# Designing a nanobody against a CarD-like protein

The target is the CarD-like/TRCF RNAP-interacting domain-containing protein from a Bacillota bacterium.

Target sequence: MSRFYYDNEMAMVYKIGPVVASEVKKKDQDIPTAILVYTDIKITNFRREKIRRTLSEVYPLPDYDLETAKKAFIDNVLSRFLGEAEPISEEKYAALEKRLEPVSK

Starting nanobody, numbered sequentially along the chain: QVQLQESGGGLVQAGGSLRLSCAASGSTISSGVTTWYRQAPGKQREWVATMNPDGFARYASSVEGRFTLSRDNAKNTVYLQMNSLKPEDTAVYYCNLIRGGIEYWGQGTQVTVSS

Modelled complex:
Amino acid sequence: MSRFYYDNEMAMVYKIGPVVASEVKKKDQDIPTAILVYTDIKITNFRREKIRRTLSEVYPLPDYDLETAKKAFIDNVLSRFLGEAEPISEEKYAALEKRLEPVSK
Amino acid sequence: QVQLQESGGGLVQAGGSLRLSCAASGSTISSGVTTWYRQAPGKQREWVATMNPDGFARYASSVEGRFTLSRDNAKNTVYLQMNSLKPEDTAVYYCNLIRGGIEYWGQGTQVTVSS
Repeated sequence: MSRFYYDNEMAMVYKIGPVVASEVKKKDQDIPTAILVYTDIKITNFRREKIRRTLSEVYPLPDYDLETAKKAFIDNVLSRFLGEAEPISEEKYAALEKRLEPVSK
Repeated sequence: QVQLQESGGGLVQAGGSLRLSCAASGSTISSGVTTWYRQAPGKQREWVATMNPDGFARYASSVEGRFTLSRDNAKNTVYLQMNSLKPEDTAVYYCNLIRGGIEYWGQGTQVTVSS
């Protein structure tokens, strides 16, 4: 999956951080009970605002393992957040991010 | 000790509204991931909605547009506003918090929607 996305309709560019999956446990227990998957997303919008979002989801054990939870997160959470945003190269991301800067009058 | 206390459940007519509360003690609720689940009799537990630490919320398709998450950091509480309730929303609703690699559960609150 690409690390950079562009939503032309909303004039937004996205930089996707690493997708991290880690086991969690109930208090007072040593055995994992779920997997937390998350990523940080940097958004630059048409107002030149830089917004950070954390997407996350919880996956129960034993139904998931680290790899299947990460895949489910990418396919069902991250992809839905990105919607119709198109994947772009790092070079195009850098160029588009600069074009979202205000034009002096 | 982290403890979660759900409240606000009850009996309501179809089309009605309820607001559930999940109050945390012993931990700051905005430092973790808060999730509402529900479980109807004889069914598996179902994900309803999740609020990230930054306040961003996601919803199951079955409740999107009808349910809204919000948070009051001063009261250390997450709310689930449930509008346009349907008999299918009848369940015990559970609050879950994941913080520092540990998940915590509330005891649940009953929501009953009559036709």

Structures and outcomes alike are computed rather than measured, with each effect coming from a comparison of predicted interfaces.

## The three CDR loops

The first variant makes the replacement R58→H in the binder's CDR2. The starting design, our template, cannot be placed reliably on the target, so R58 has no assignable partners. The variant ranks lower. Its position is also uncertain, leaving no contacts to explain why.

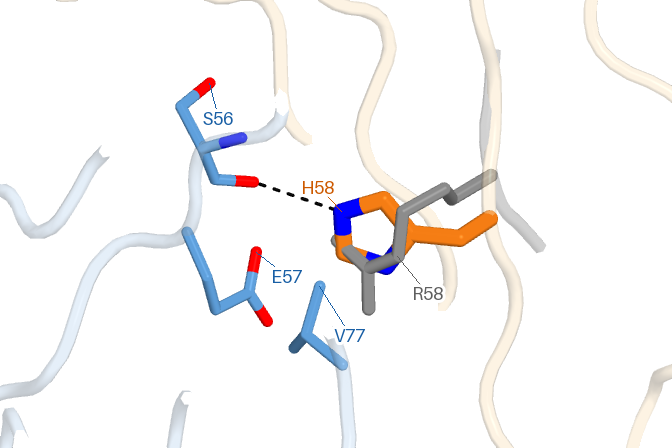
R58→H near target S56, E57 and V77, with the old side chain gray, the new one orange and target residues blue. Dashes in these pictures mark polar contacts in a single prediction; the discussion ignores those that don't recur across predictions.

In CDR1, V33→Y exchanges a small branched side chain, its contacts likewise unknown, for a large aromatic one. The predicted effect is negative. The complex stays unresolved, so we cannot tell whether bulk is the cause.

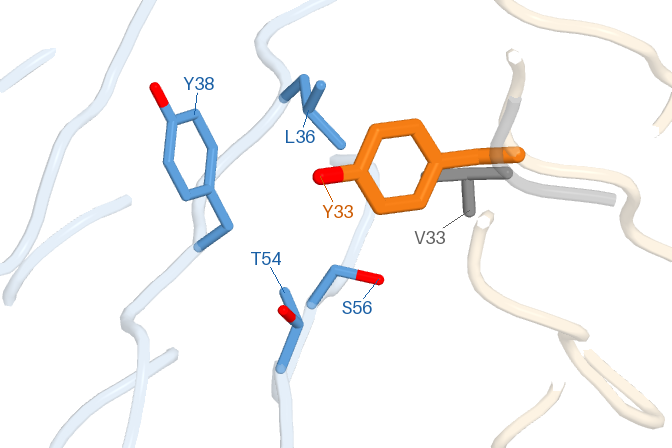
V33→Y with target L36, Y38, T54 and S56.

I98→L changes the shape, but not the size, of a CDR3 residue with no known partners. This variant is a poorer predicted binder. It has no dependable placement from which to read a reason.

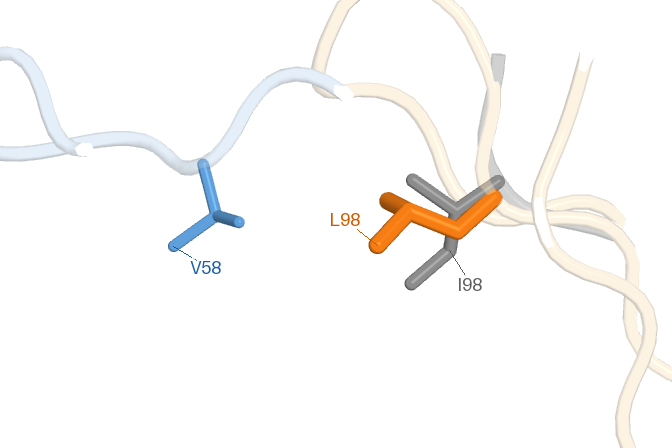
I98→L near target V58, with the old binder laid onto the new pose.

Further along CDR3, I102→T makes another residue of unknown contacts smaller and more polar. Predicted affinity decreases, and again no trustworthy interface emerges to account for it.

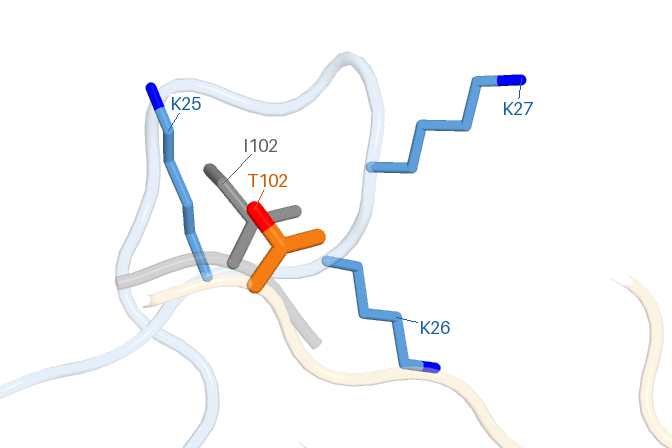
I102→T with target K25, K26 and K27.

At the same position, I102→Y trades the isoleucine for an aromatic ring bearing a hydroxyl. The variant ranks higher and becomes the template. The nanobody now has a well-defined position, with Y102 lying against target K25 and K27. Lysines have long hydrocarbon stems and charged tips, and a broad ring can probably accommodate both better than isoleucine or threonine can.

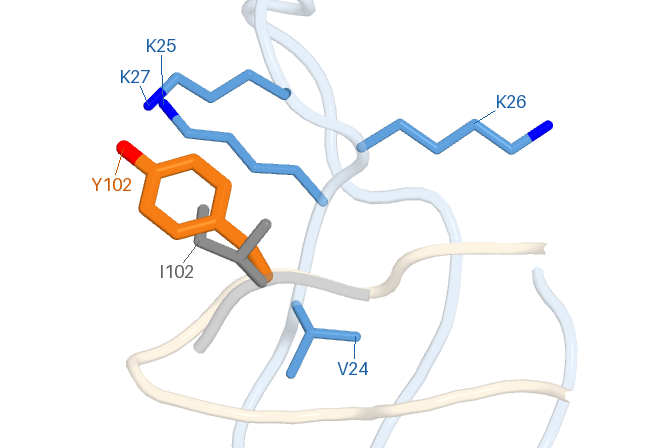
I102→Y with target V24, K25, K26 and K27.

## CDR3 and the target strand around K25

E103→Q removes a negative charge from CDR3 while keeping nearly the same shape. Binder E103 rests against target V24 and K26, hydrogen-bonds to target T33, and pairs backbone to backbone with target K25. The variant is predicted to bind much worse and loses its defined placement. Glutamine could make the same backbone bond, so the charge probably matters, both near the lysines and as a strong hydrogen-bond acceptor.

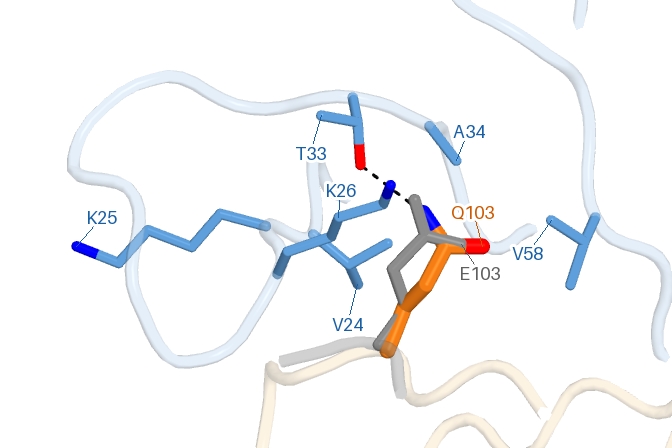
E103→Q with target V24, K25, K26 and T33.

I98→L returns, this time in the template carrying Y102, where I98 touches a hydrophobic patch of target V24, L36 and V58. Predicted affinity decreases sharply, and the binding position becomes uncertain. Isoleucine branches at the β-carbon and leucine one atom further out. The patch may need bulk close to the binder's backbone, and β-branching may also help keep that backbone extended.

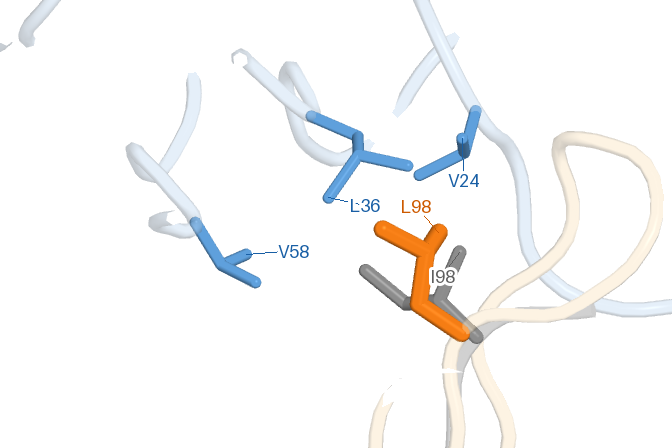
I98→L with target V24, L36 and V58, the variant laid onto the earlier design's pose.

Y102→L puts an aliphatic side chain in place of the ring that meets target K25 and K27. The predicted effect is strongly negative, with no reliable complex remaining. Tyrosine has now outranked isoleucine, threonine and leucine here, which suggests that the lysines call for more than a nonpolar surface.

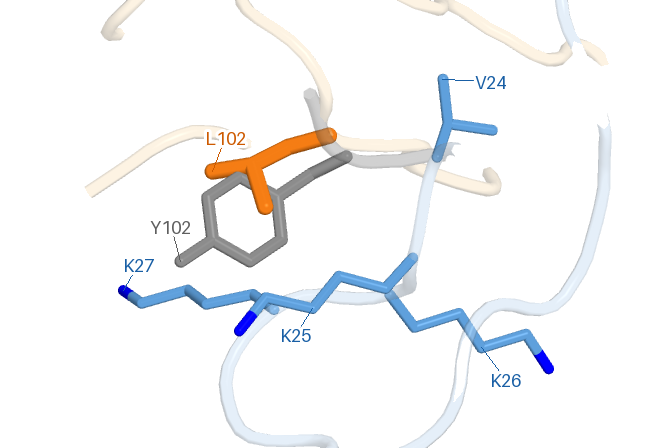
Y102→L with target V24, K25, K26 and K27.

## CDR2 and the target strand around S56

R58→N shortens and neutralizes a well-connected binder residue. The arginine forms a salt bridge with target E57, hydrogen-bonds to the backbone of target S56, and reaches V77 on a target helix. The variant ranks far lower and cannot be placed with confidence. Asparagine probably lacks the reach and charge for these contacts. Histidine is also shorter and mostly neutral, although it was tested before the interface was defined.

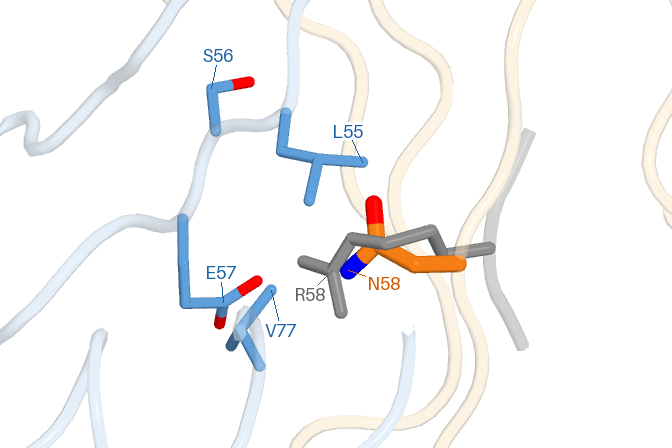
R58→N with target L55, S56, E57 and V77.

Nearby, D54→L makes a polar binder residue hydrophobic. The aspartate hydrogen-bonds to the backbone of target T54. The result is a much poorer predicted binder, with no settled position. A leucine side chain cannot hydrogen-bond, so it would likely leave a polar group on the target strand without a partner.

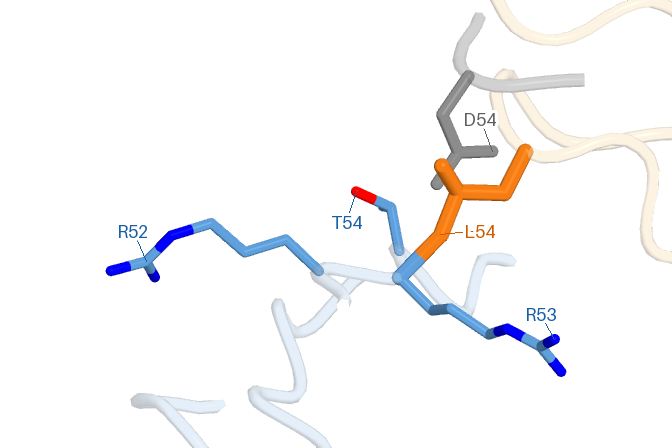
D54→L with target R52, R53 and T54.

## CDR3 at the hydrophobic patch and strand edge

I98→V trims one carbon from the binder side chain that contacts target V24, L36 and V58. Predicted affinity increases, and V98 is carried forward. Valine keeps L36 and V58 but loses V24 in this model. Elsewhere, binder T50 gains a hydrogen bond to target E57, and binder N52 meets target L55. Valine retains the β-branch that leucine lacks, and its smaller size may let the nanobody settle so that CDR2 fits better.

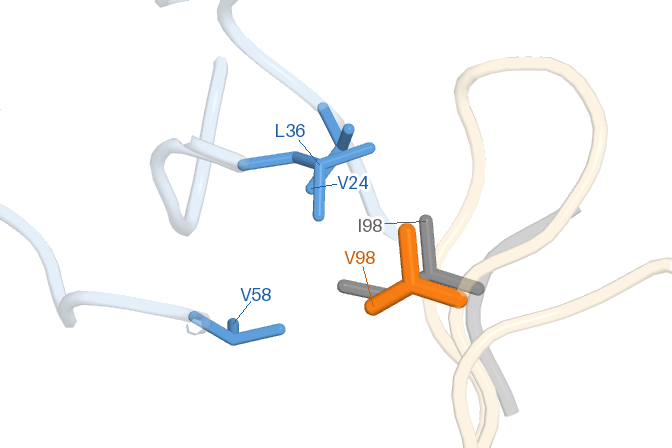
I98→V with target V24, L36 and V58.

G101→N + Y102→F alters neighboring CDR3 residues together. Binder G101 forms a backbone-to-backbone hydrogen bond with target K25, while Y102 leans on target K25 and K27. The variant is predicted to bind far worse, and its placement is no longer dependable. The loop may need glycine's flexibility, tyrosine's hydroxyl or both, but this variant cannot separate them.

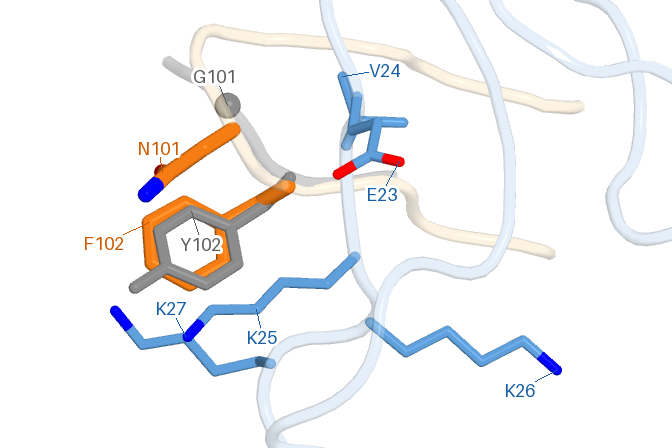
G101→N + Y102→F with target E23 through K27, the variant laid onto the earlier design's pose.

## CDR1 and CDR2 along target residues 53 to 58

F56→Y adds a hydroxyl to a CDR2 ring that sits against target R53, L55 and F81. The ranking is essentially unchanged, and the template keeps F56. Tyrosine touches the same residues, so the ring appears to do the work and the hydroxyl seems merely tolerated.

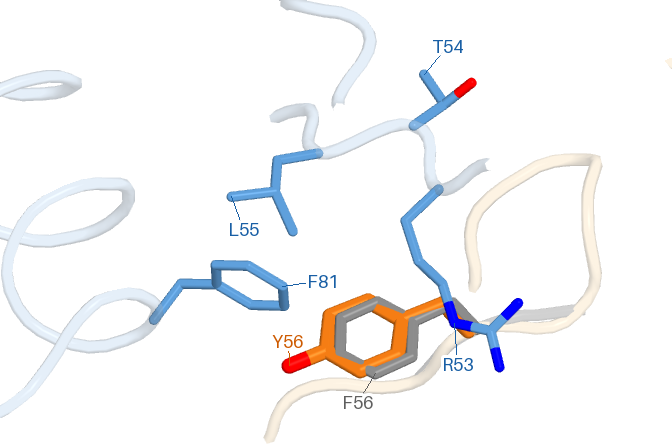
F56→Y with target R53, T54, L55 and F81.

T35→V + T50→L makes two binder threonines hydrophobic. T35 in CDR1 only grazes target V58, and T50 in CDR2 hydrogen-bonds to target E57. This variant is a better predicted binder, and both replacements enter the template. V35 still makes only marginal contact with V58, while L50 gives up the hydrogen bond and lies against target S56 and E57. Closer packing may outweigh the lost bond, but neither replacement is tested alone, so the gain belongs to the pair.

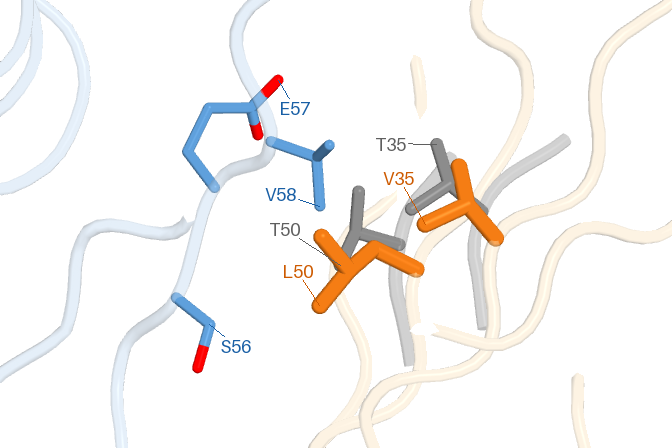
T35→V + T50→L with target S56, E57 and V58.

## Where CDR3 and CDR2 meet the target's strands

V98→A reduces the binder side chain to a methyl group. In the current template, V98 touches target V24 as well as L36 and V58. The predicted effect is large and negative, and the complex loses definition. Alanine is probably too small to cover the patch. Taken with leucine and isoleucine, this points to a compact, β-branched side chain as the best fit.

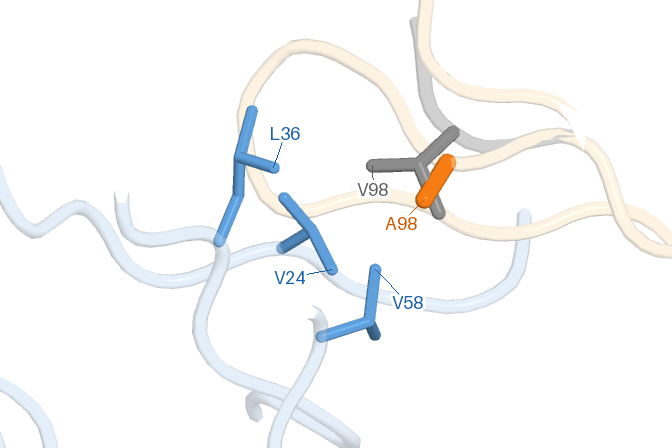
V98→A with target V24, L36 and V58, the variant laid onto the earlier design's pose.

G101→I adds a bulky side chain to the binder residue whose backbone pairs with target K25. The variant ranks much lower and has no secure placement. The pairing may require a backbone conformation, or a close approach, that only glycine allows easily. That would also fit the variant containing N101, although its second replacement clouds the comparison.

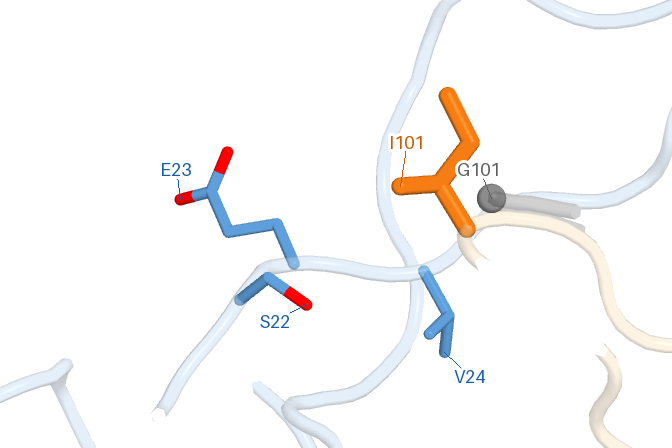
G101→I with target S22, E23 and V24.

E103→R reverses the charge of the binder residue that contacts target V24 and K26 and hydrogen-bonds to target K25 and T33. Predicted affinity decreases steeply, and the nanobody's position becomes doubtful. Arginine would bring positive charge to a lysine-rich stretch. Since neutral glutamine also ranks far lower, the likely requirement is the carboxylate itself.

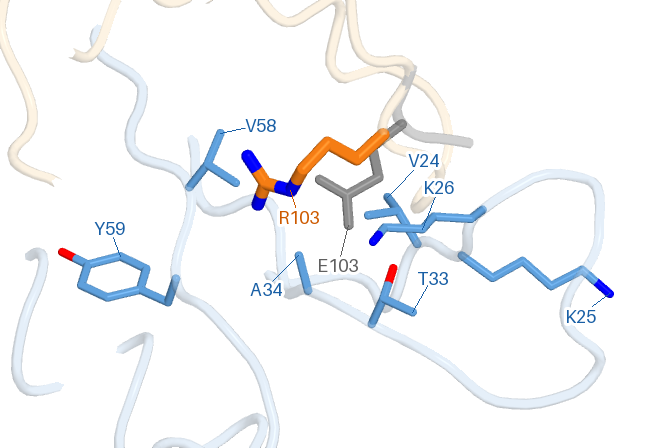
E103→R with target V24, K25, K26 and T33.

L50→D puts an acid in CDR2 where leucine rests against target S56 and E57. The variant is predicted to bind much worse, with no credible binding position. Aspartate probably repels E57 and is costly to shield from water. Both threonine and leucine support a defined interface here, so negative charge is a likelier problem than polarity alone.

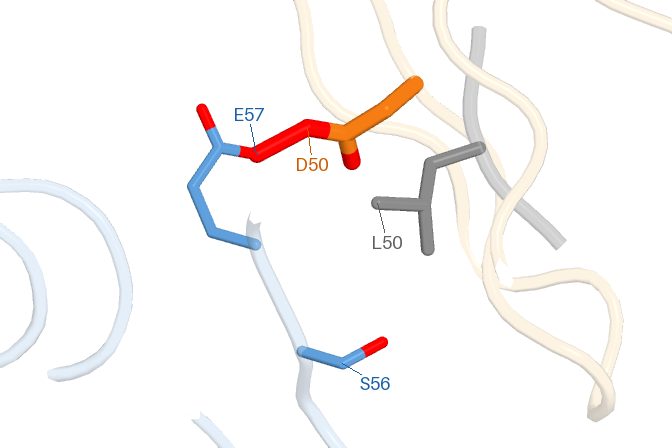
L50→D with target S56 and E57.

## What the target wants from a binder

The best design carries T35→V + T50→L + I98→V + I102→Y. It ranks far higher than the starting nanobody, and its interface is predicted with confidence.

Final sequence: QVQLQESGGGLVQAGGSLRLSCAASGSTISSGVTVWYRQAPGKQREWVALMNPDGFARYASSVEGRFTLSRDNAKNTVYLQMNSLKPEDTAVYYCNLVRGGYEYWGQGTQVTVSS

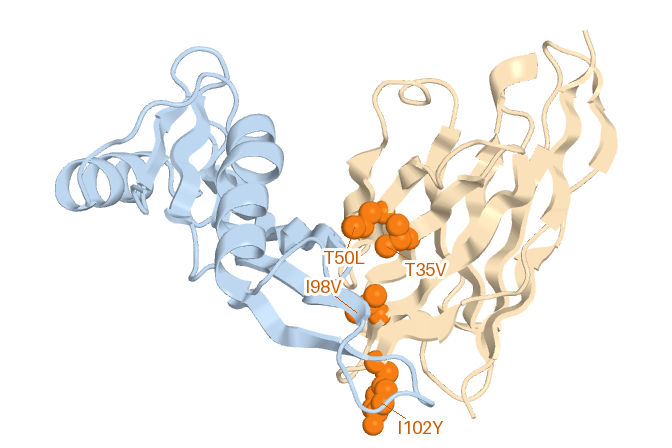
The whole final complex, with the target pale blue, the binder pale orange and the side chains that differ from the start as orange spheres.

The predictions favor a binder that grips two target strands. Along target V24 to K27, CDR3 pairs its backbone with K25 through binder positions 101 and 103. The preferred side chains are glycine at 101, tyrosine at 102 against the lysines, and glutamate at 103 near target K26 and T33. Binder position 98 covers target V24, L36 and V58, and does best with the small, β-branched valine.

Along target R53 to E57, the predictions favor a hydrogen-bonding aspartate at binder position 54, either phenylalanine or tyrosine at 56, and a long, positive arginine at 58 to pair with target E57. Leucine at binder position 50 is favored together with valine at 35. Binder N52 hydrogen-bonds to target T54 and S56 but is never varied, and binder V33 also touches S56.

The replacements to avoid, by these predictions, are those that remove or reverse the binder's charge at 103, shorten and neutralize 58, add bulk at 101, or put an acid at 50. Leucine or alanine at 98, leucine at 54 and aliphatic side chains at 102 are also disfavored, as is tyrosine at 33 on the weaker evidence of an unresolved complex.